# Mutations in a nanobody directed at the molecular chaperone DnaJ

Target, DnaJ from Bacillaceae (possibly a single domain): MGICRDCFDGKIYDEHHQQYENLDREIIRLTEVSHFSYEEAFKRAIRLYPAVKNCPECNGTGKIGD

Starting nanobody (both chains numbered sequentially): EVQLVESGGGLVQAGGSLRLSCAASGFTIKHAYPTWYRQAPGKEREWVAAIAFAGSTYYADSVKGRFTISRDNSKNTVYLQMNSLKPEDTAVYYCNVGRMISLSSSENYWGQGTQVTVSS

Predicted starting complex, target first:
Amino acid sequence: MGICRDCFDGKIYDEHHQQYENLDREIIRLTEVSHFSYEEAFKRAIRLYPAVKNCPECNGTGKIGD
Amino acid sequence: EVQLVESGGGLVQAGGSLRLSCAASGFTIKHAYPTWYRQAPGKEREWVAAIAFAGSTYYADSVKGRFTISRDNSKNTVYLQMNSLKPEDTAVYYCNVGRMISLSSSENYWGQGTQVTVSS
Repeated sequence: MGICRDCFDGKIYDEHHQQYENLDREIIRLTEVSHFSYEEAFKRAIRLYPAVKNCPECNGTGKIGD
Repeated sequence: EVQLVESGGGLVQAGGSLRLSCAASGFTIKHAYPTWYRQAPGKEREWVAAIAFAGSTYYADSVKGRFTISRDNSKNTVYLQMNSLKPEDTAVYYCNVGRMISLSSSENYWGQGTQVTVSS
């Protein structure tokens, strides 16, 4: 059993979500213009543009294997 | 463990080109946030370029039209193509990659830097 290391709590960004580019743009704006840390920028941006999905490797669990 | 290794720096004449690489290991860059910075002697570190996970690219005014940031997710590597180089581009170039490690926390990784020297 391993940790799903390319996801965060079993989630990844959903590249097919219609808000994918908006989420990306807001994260950059908050980090570069407003000087938020990445985790603060993420938390604020996903409330507006929740373009995340369950990680297909771990199916949302955050863990790989048995 | 996580590593970022920059390469591709060197000495080049003004007007020349260089391509920098930032190879990542220990995580995938697909949905991370890579950024290039540079620092000239006696100056503050300067933001240069960023590539968003959706593919959009962003540049400092001083490098627009001359530098191109890109990535190859299959090689887990970020690139900075630098054209029309000027002596003022002389600096140590660093890549920085930020990623979420949980829904409430992130990590930022820095490489050791690669020297770019542009002679007149």

All structures and binding outcomes described here are computed predictions rather than measurements.

1. F53L improves predicted binding greatly. In the nanobody's CDR2, Phe53 lies against DnaJ Tyr13, Tyr20, Leu23, Asp24 and Ile27. Leucine keeps Tyr13, Tyr20 and Asp24 but gives up the other two, along with a backbone hydrogen bond to Tyr20, while nanobody Ala52 shifts from DnaJ Asp24 to Ile28. Leucine suits this largely hydrophobic patch, but the contacts do not explain so large a gain. The mutant becomes the baseline.

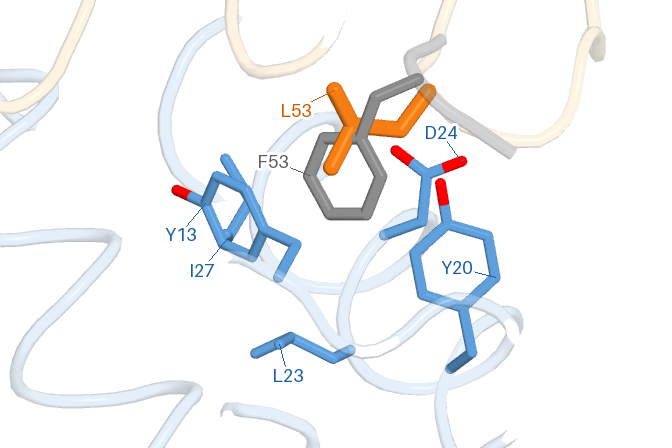
F53L beside DnaJ Tyr13, Tyr20, Leu23, Asp24 and Ile27, with the old side chain gray, the new one orange and target residues blue. In every panel, a dashed line is a polar contact in that particular model; a bond that most other predictions lack is treated as absent in the text.

2. With L103F+S105P, the modelled interface deteriorates sharply, and the mutant cannot be placed reliably. In the baseline's CDR3, Leu103 rests on DnaJ Phe8, Asp9 and Phe42 and makes a backbone hydrogen bond to Asp9, whereas Ser105 only grazes Glu39. Proline may restrict the loop's shape, but the two mutations are not separated here. Neither is kept.

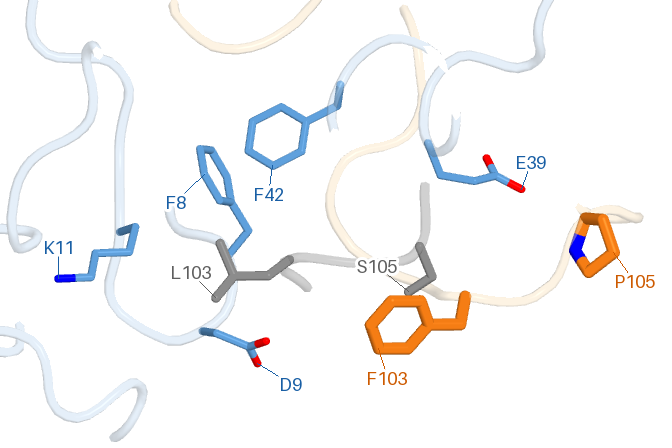
L103F+S105P overlaid on the earlier design's pose, near DnaJ Phe8, Asp9, Glu39 and Phe42.

3. T28R leaves predicted binding essentially unchanged. Thr28 in CDR1 touches DnaJ Asp6, and arginine adds a salt bridge to that contact. The attraction may be offset by the cost of desolvating the charges and ordering a long side chain. Thr28 stays.

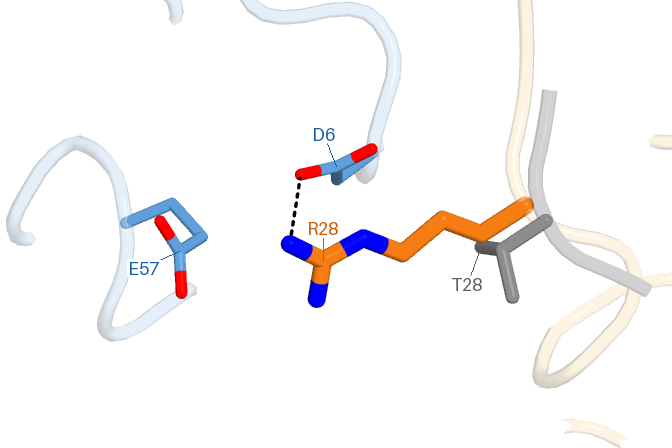
T28R with DnaJ Asp6 and Glu57.

4. L53N greatly reduces predicted binding. Asparagine still touches DnaJ Tyr20 and makes backbone hydrogen bonds to Tyr20 and Asp24, but it loses leucine's packing against Tyr13 and Asp24. Although similar in size to leucine, it is polar, which suggests that the surface formed by the two tyrosines needs a hydrophobic partner. The baseline keeps Leu53.

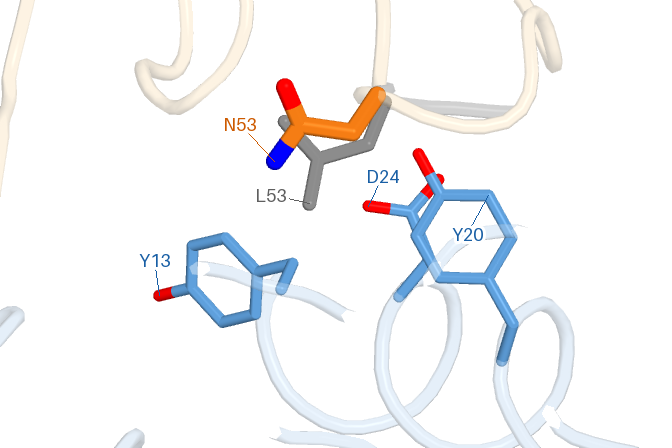
L53N with DnaJ Tyr13, Tyr20 and Asp24.

5. G98D improves the modelled interface. Gly98 in CDR3 scarcely reaches DnaJ Tyr38, whereas aspartate sits against it, and nanobody Ser106 gains contact with DnaJ Glu39. No salt bridge appears, so the benefit may come from filling space and steadying the loop at a formerly flexible glycine. The baseline is now F53L+G98D.

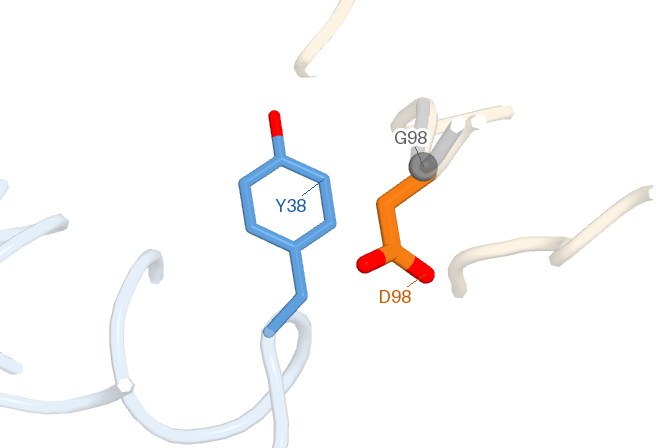
G98D with DnaJ Tyr38.

6. Predicted binding is reduced by Y58G. Removing this CDR2 ring leaves only glancing contact with DnaJ Ile28, on which it had rested. Nanobody Tyr33 and Trp47 gain contacts with DnaJ Thr31 and Glu32, respectively, but Thr28 and His31 in CDR1 lose theirs with DnaJ Asp6, Ile12 and Tyr13. In this background, the tyrosine may help to set the nanobody's orientation, and it is retained.

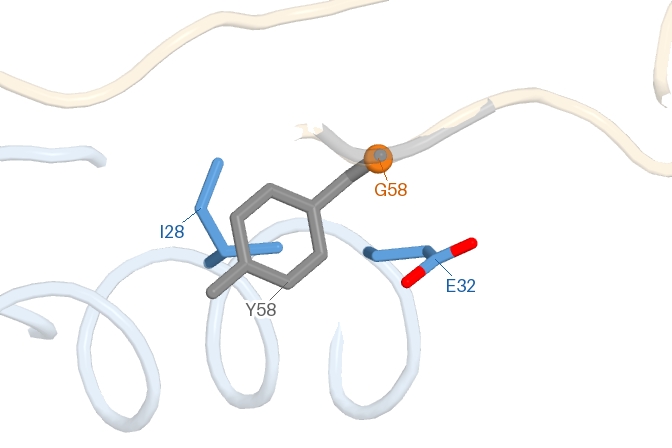
Y58G near DnaJ Ile28 and Glu32, with the earlier nanobody overlaid on the new pose.

7. M100I+S106R causes a large reduction in predicted binding, with no dependable binding pose. Both sites are in CDR3: Met100 lies among DnaJ Phe8, Tyr38 and Phe42, and Ser106 touches Tyr38 and Glu39, with a backbone hydrogen bond to the latter. Branched isoleucine may fit the aromatic cluster poorly, or arginine may be too bulky despite complementing the glutamate's charge. Both are discarded.

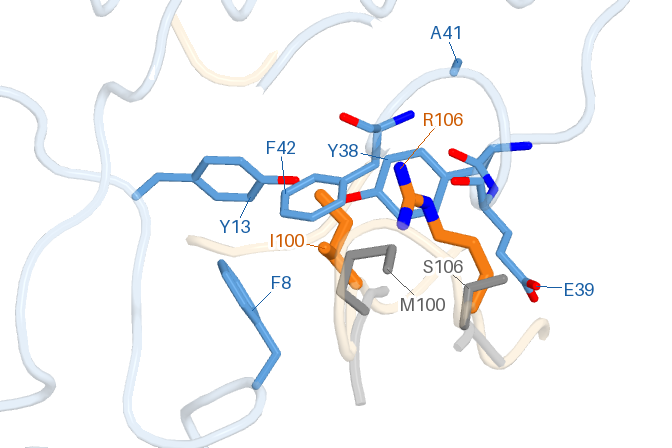
M100I+S106R overlaid on the earlier design's pose, near DnaJ Phe8, Tyr38, Glu39 and Phe42.

8. M100K also makes the modelled interface deteriorate severely, leaving the pose uncertain. Lysine is long and flexible like methionine, but it would bring a charge to the hydrophobic site between DnaJ Phe8, Tyr38 and Phe42. The cost of burying that charge is a likely cause. Met100 is kept.

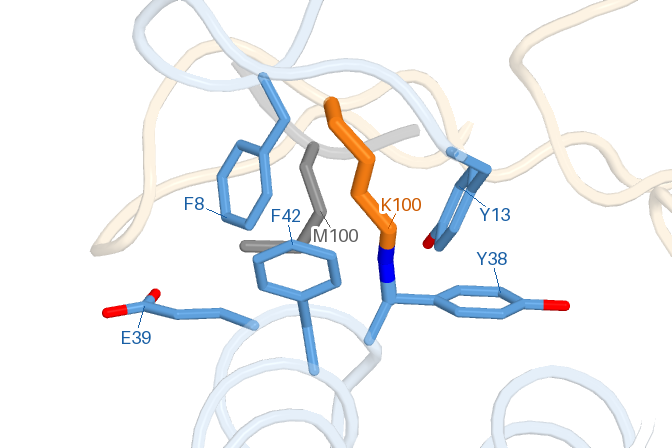
M100K with DnaJ Phe8, Tyr13, Tyr38, Glu39 and Phe42.

9. For L53F+S102T, predicted binding is improved. The restored Phe53 regains DnaJ Leu23, though it lacks a backbone hydrogen bond to Tyr20. In CDR3, Thr102 packs against DnaJ Asp9, which serine hardly reached. Nanobody Tyr33 also trades a hydrogen bond to DnaJ Asp24 for one to Glu32. Since leucine was favored in mutant 1, either threonine supplies the gain or the preference at position 53 depends on the background. Both mutations are carried forward, making the baseline G98D+S102T.

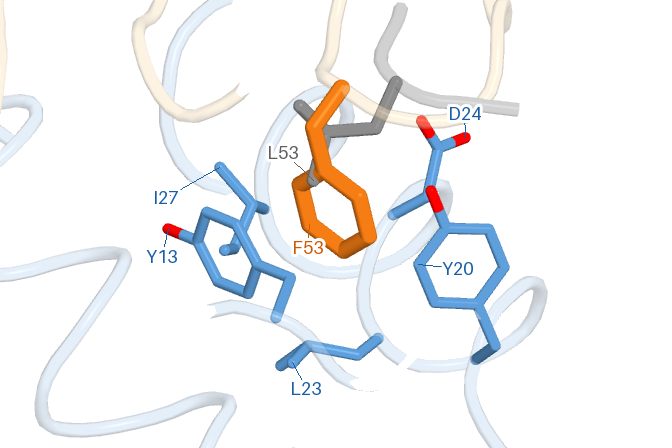
L53F with DnaJ Tyr13, Tyr20, Leu23, Asp24 and Ile27.

10. R99D reduces predicted binding drastically, and no reliable complex emerges. Arg99 in CDR3 donates a hydrogen bond to the backbone of DnaJ Arg5. Aspartate is shorter, cannot donate that bond, and adds a negative charge beside the nanobody's own Asp98, any of which could contribute. The baseline retains Arg99.

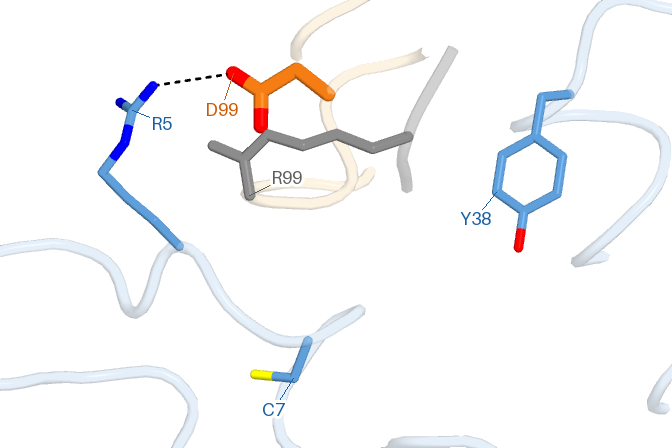
R99D with DnaJ Arg5, Cys7 and Tyr38.

11. Y33Q makes no appreciable difference to predicted binding. Tyr33 in CDR1 spans DnaJ Ile27, Ile28, Thr31, Glu32 and Tyr38 and hydrogen-bonds to Glu32. Glutamine keeps Ile28 and Tyr38 and bonds to Thr31 instead, while nanobody Tyr58 and Leu103 gain contacts with DnaJ Arg29 and Lys11, respectively. This mixed polar and hydrophobic surface apparently accepts either side chain. The baseline stands.

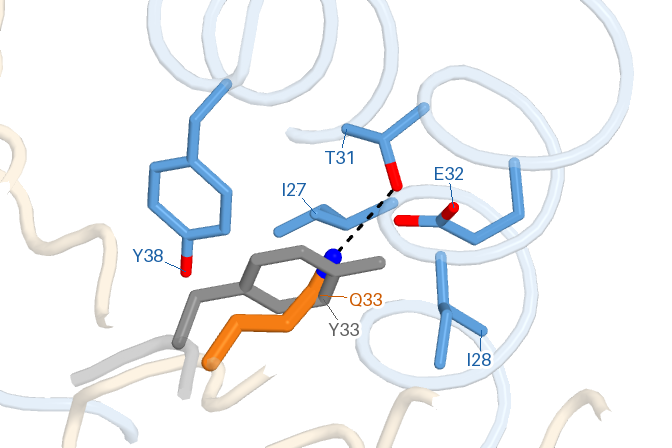
Y33Q with DnaJ Ile27, Ile28, Thr31, Glu32 and Tyr38.

12. With Y58G+L103F, predicted binding is about unchanged. Gly58 gives up most of tyrosine's contact with DnaJ Ile28, Glu32 and Val33, and the salt bridge from nanobody Lys30 to DnaJ Glu15 is lost. Phe103 keeps leucine's contacts and extends to DnaJ Lys11 and Ile46. The larger ring may compensate, or Tyr58 may matter less in this baseline. The tolerance of Phe103 also points to proline as the likelier problem in mutant 2. Neither mutation is adopted.

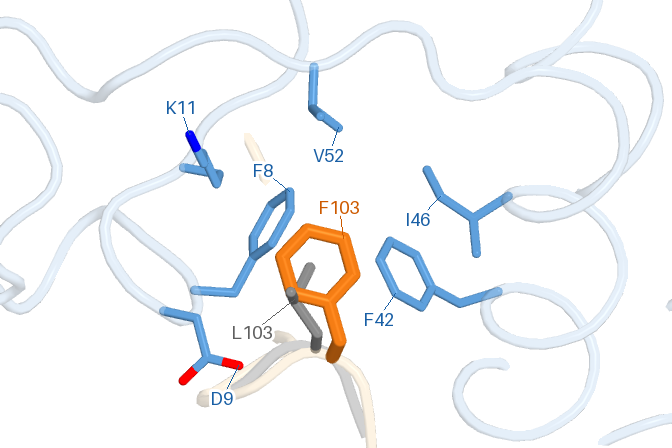
L103F with DnaJ Phe8, Asp9, Lys11, Phe42 and Ile46.

13. The modelled interface deteriorates greatly with S56T+M100F. Thr56 in CDR2 preserves serine's hydrogen bonds to DnaJ Asp24 and adds contact with Arg25 and Ile28. Phe100 touches the same DnaJ residues as methionine: Phe8, Tyr38, Glu39 and Phe42. The contacts thus offer little explanation. A rigid ring may fit less well than a pliable methionine, but Thr56 cannot be excluded as the cause. Both are dropped.

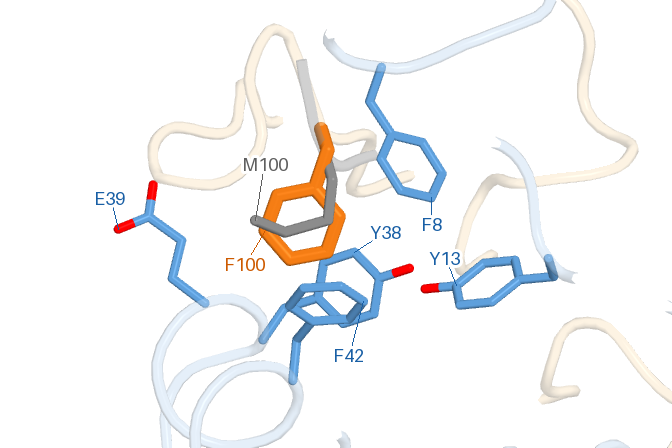
M100F with DnaJ Phe8, Tyr13, Tyr38, Glu39 and Phe42.

14. D98P strongly reduces predicted binding. Proline still touches DnaJ Tyr38, so that contact alone is insufficient. Nanobody Tyr33 meanwhile loses DnaJ Thr31 and switches its hydrogen bonding from Glu32 to Asp24. Proline lacks a backbone NH and restricts the chain, and may therefore distort the base of CDR3. Asp98 stays.

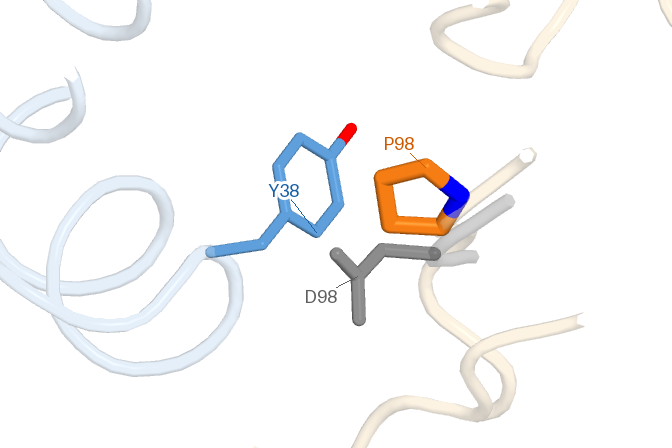
D98P with DnaJ Tyr38.

15. Y58G+S106D leaves predicted binding much as it was. Gly58 again loses most contact with DnaJ Ile28, Glu32 and Val33. Asp106 still touches DnaJ Glu39, but replaces serine's hydrogen bonds with a close pairing of like charges. New contacts, including a backbone hydrogen bond from nanobody Tyr59 to DnaJ Glu32, may offset these losses, though the tolerance is not clearly explained. The baseline is kept.

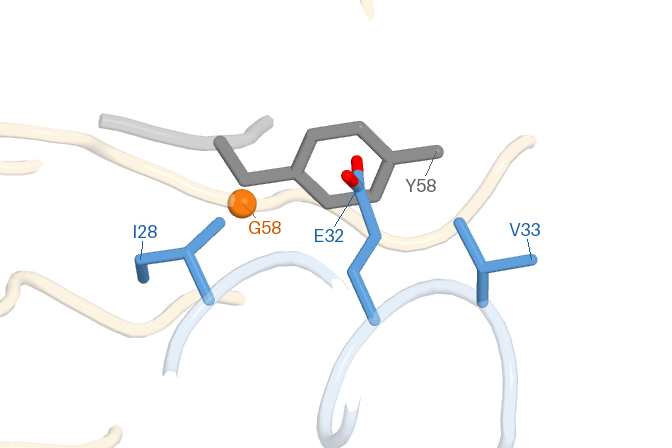
Y58G with DnaJ Ile28, Glu32 and Val33.

16. A52T+D98G reduces predicted binding. Thr52 in CDR2 keeps alanine's contacts with DnaJ Asp24 and Ile28 and adds a hydrogen bond to Asp24. Gly98 loses steady contact with DnaJ Tyr38, and nanobody Tyr33 separates from DnaJ Ile27, Thr31 and Glu32. The result is consistent with undoing the gain of mutant 5, although the effect of Thr52 is not isolated. Neither mutation is retained.

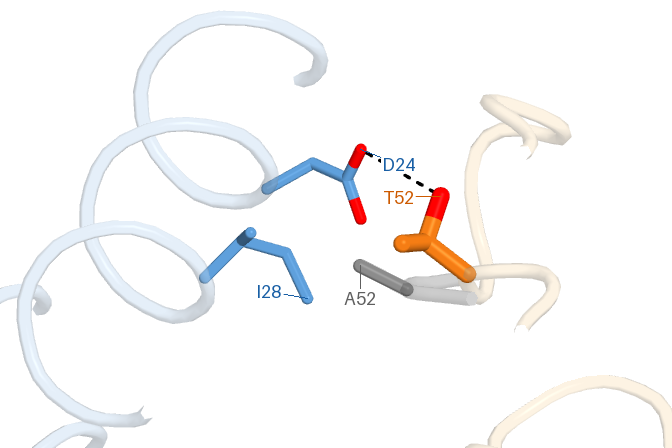
A52T with DnaJ Asp24 and Ile28.

The best design overall is mutant 9, which differs from the start by G98D+S102T. Its interface is modelled with confidence, and its predicted binding is greatly improved over that of the starting nanobody.

Final sequence: EVQLVESGGGLVQAGGSLRLSCAASGFTIKHAYPTWYRQAPGKEREWVAAIAFAGSTYYADSVKGRFTISRDNSKNTVYLQMNSLKPEDTAVYYCNVDRMITLSSSENYWGQGTQVTVSS

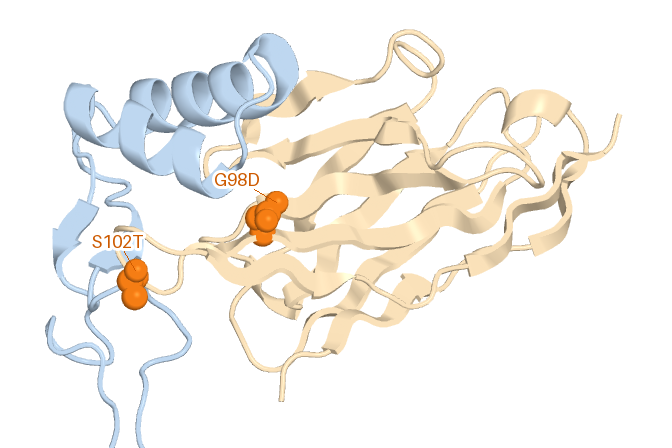
The final complex, with DnaJ pale blue, the nanobody pale orange and the side chains that differ from the start as orange spheres.

The predictions favor a nanobody that covers two hydrophobic patches on DnaJ. The target's Phe8, Tyr38 and Phe42 are best served by a flexible, uncharged methionine at nanobody position 100, with leucine or possibly phenylalanine at 103. The target's Tyr13 and Tyr20 call for leucine or phenylalanine at 53, with the CDR2 backbone hydrogen-bonded to DnaJ Asp24. Around these patches, the models favor aspartate at 98 against DnaJ Tyr38, arginine at 99 reaching the backbone of Arg5 and, less certainly, threonine at 102 against Asp9.

Nanobody position 28 accepts threonine or arginine, and 33 accepts tyrosine or glutamine. Tyrosine is the safer choice at 58, although its loss is tolerated in some combinations. The predictions argue against asparagine at 53, proline or glycine at 98, aspartate at 99 and lysine at 100. Proline at 105 and the other replacements of Met100 are also suspect, though they appear only in double mutants. An added salt bridge or hydrogen bond does not by itself ensure better predicted binding.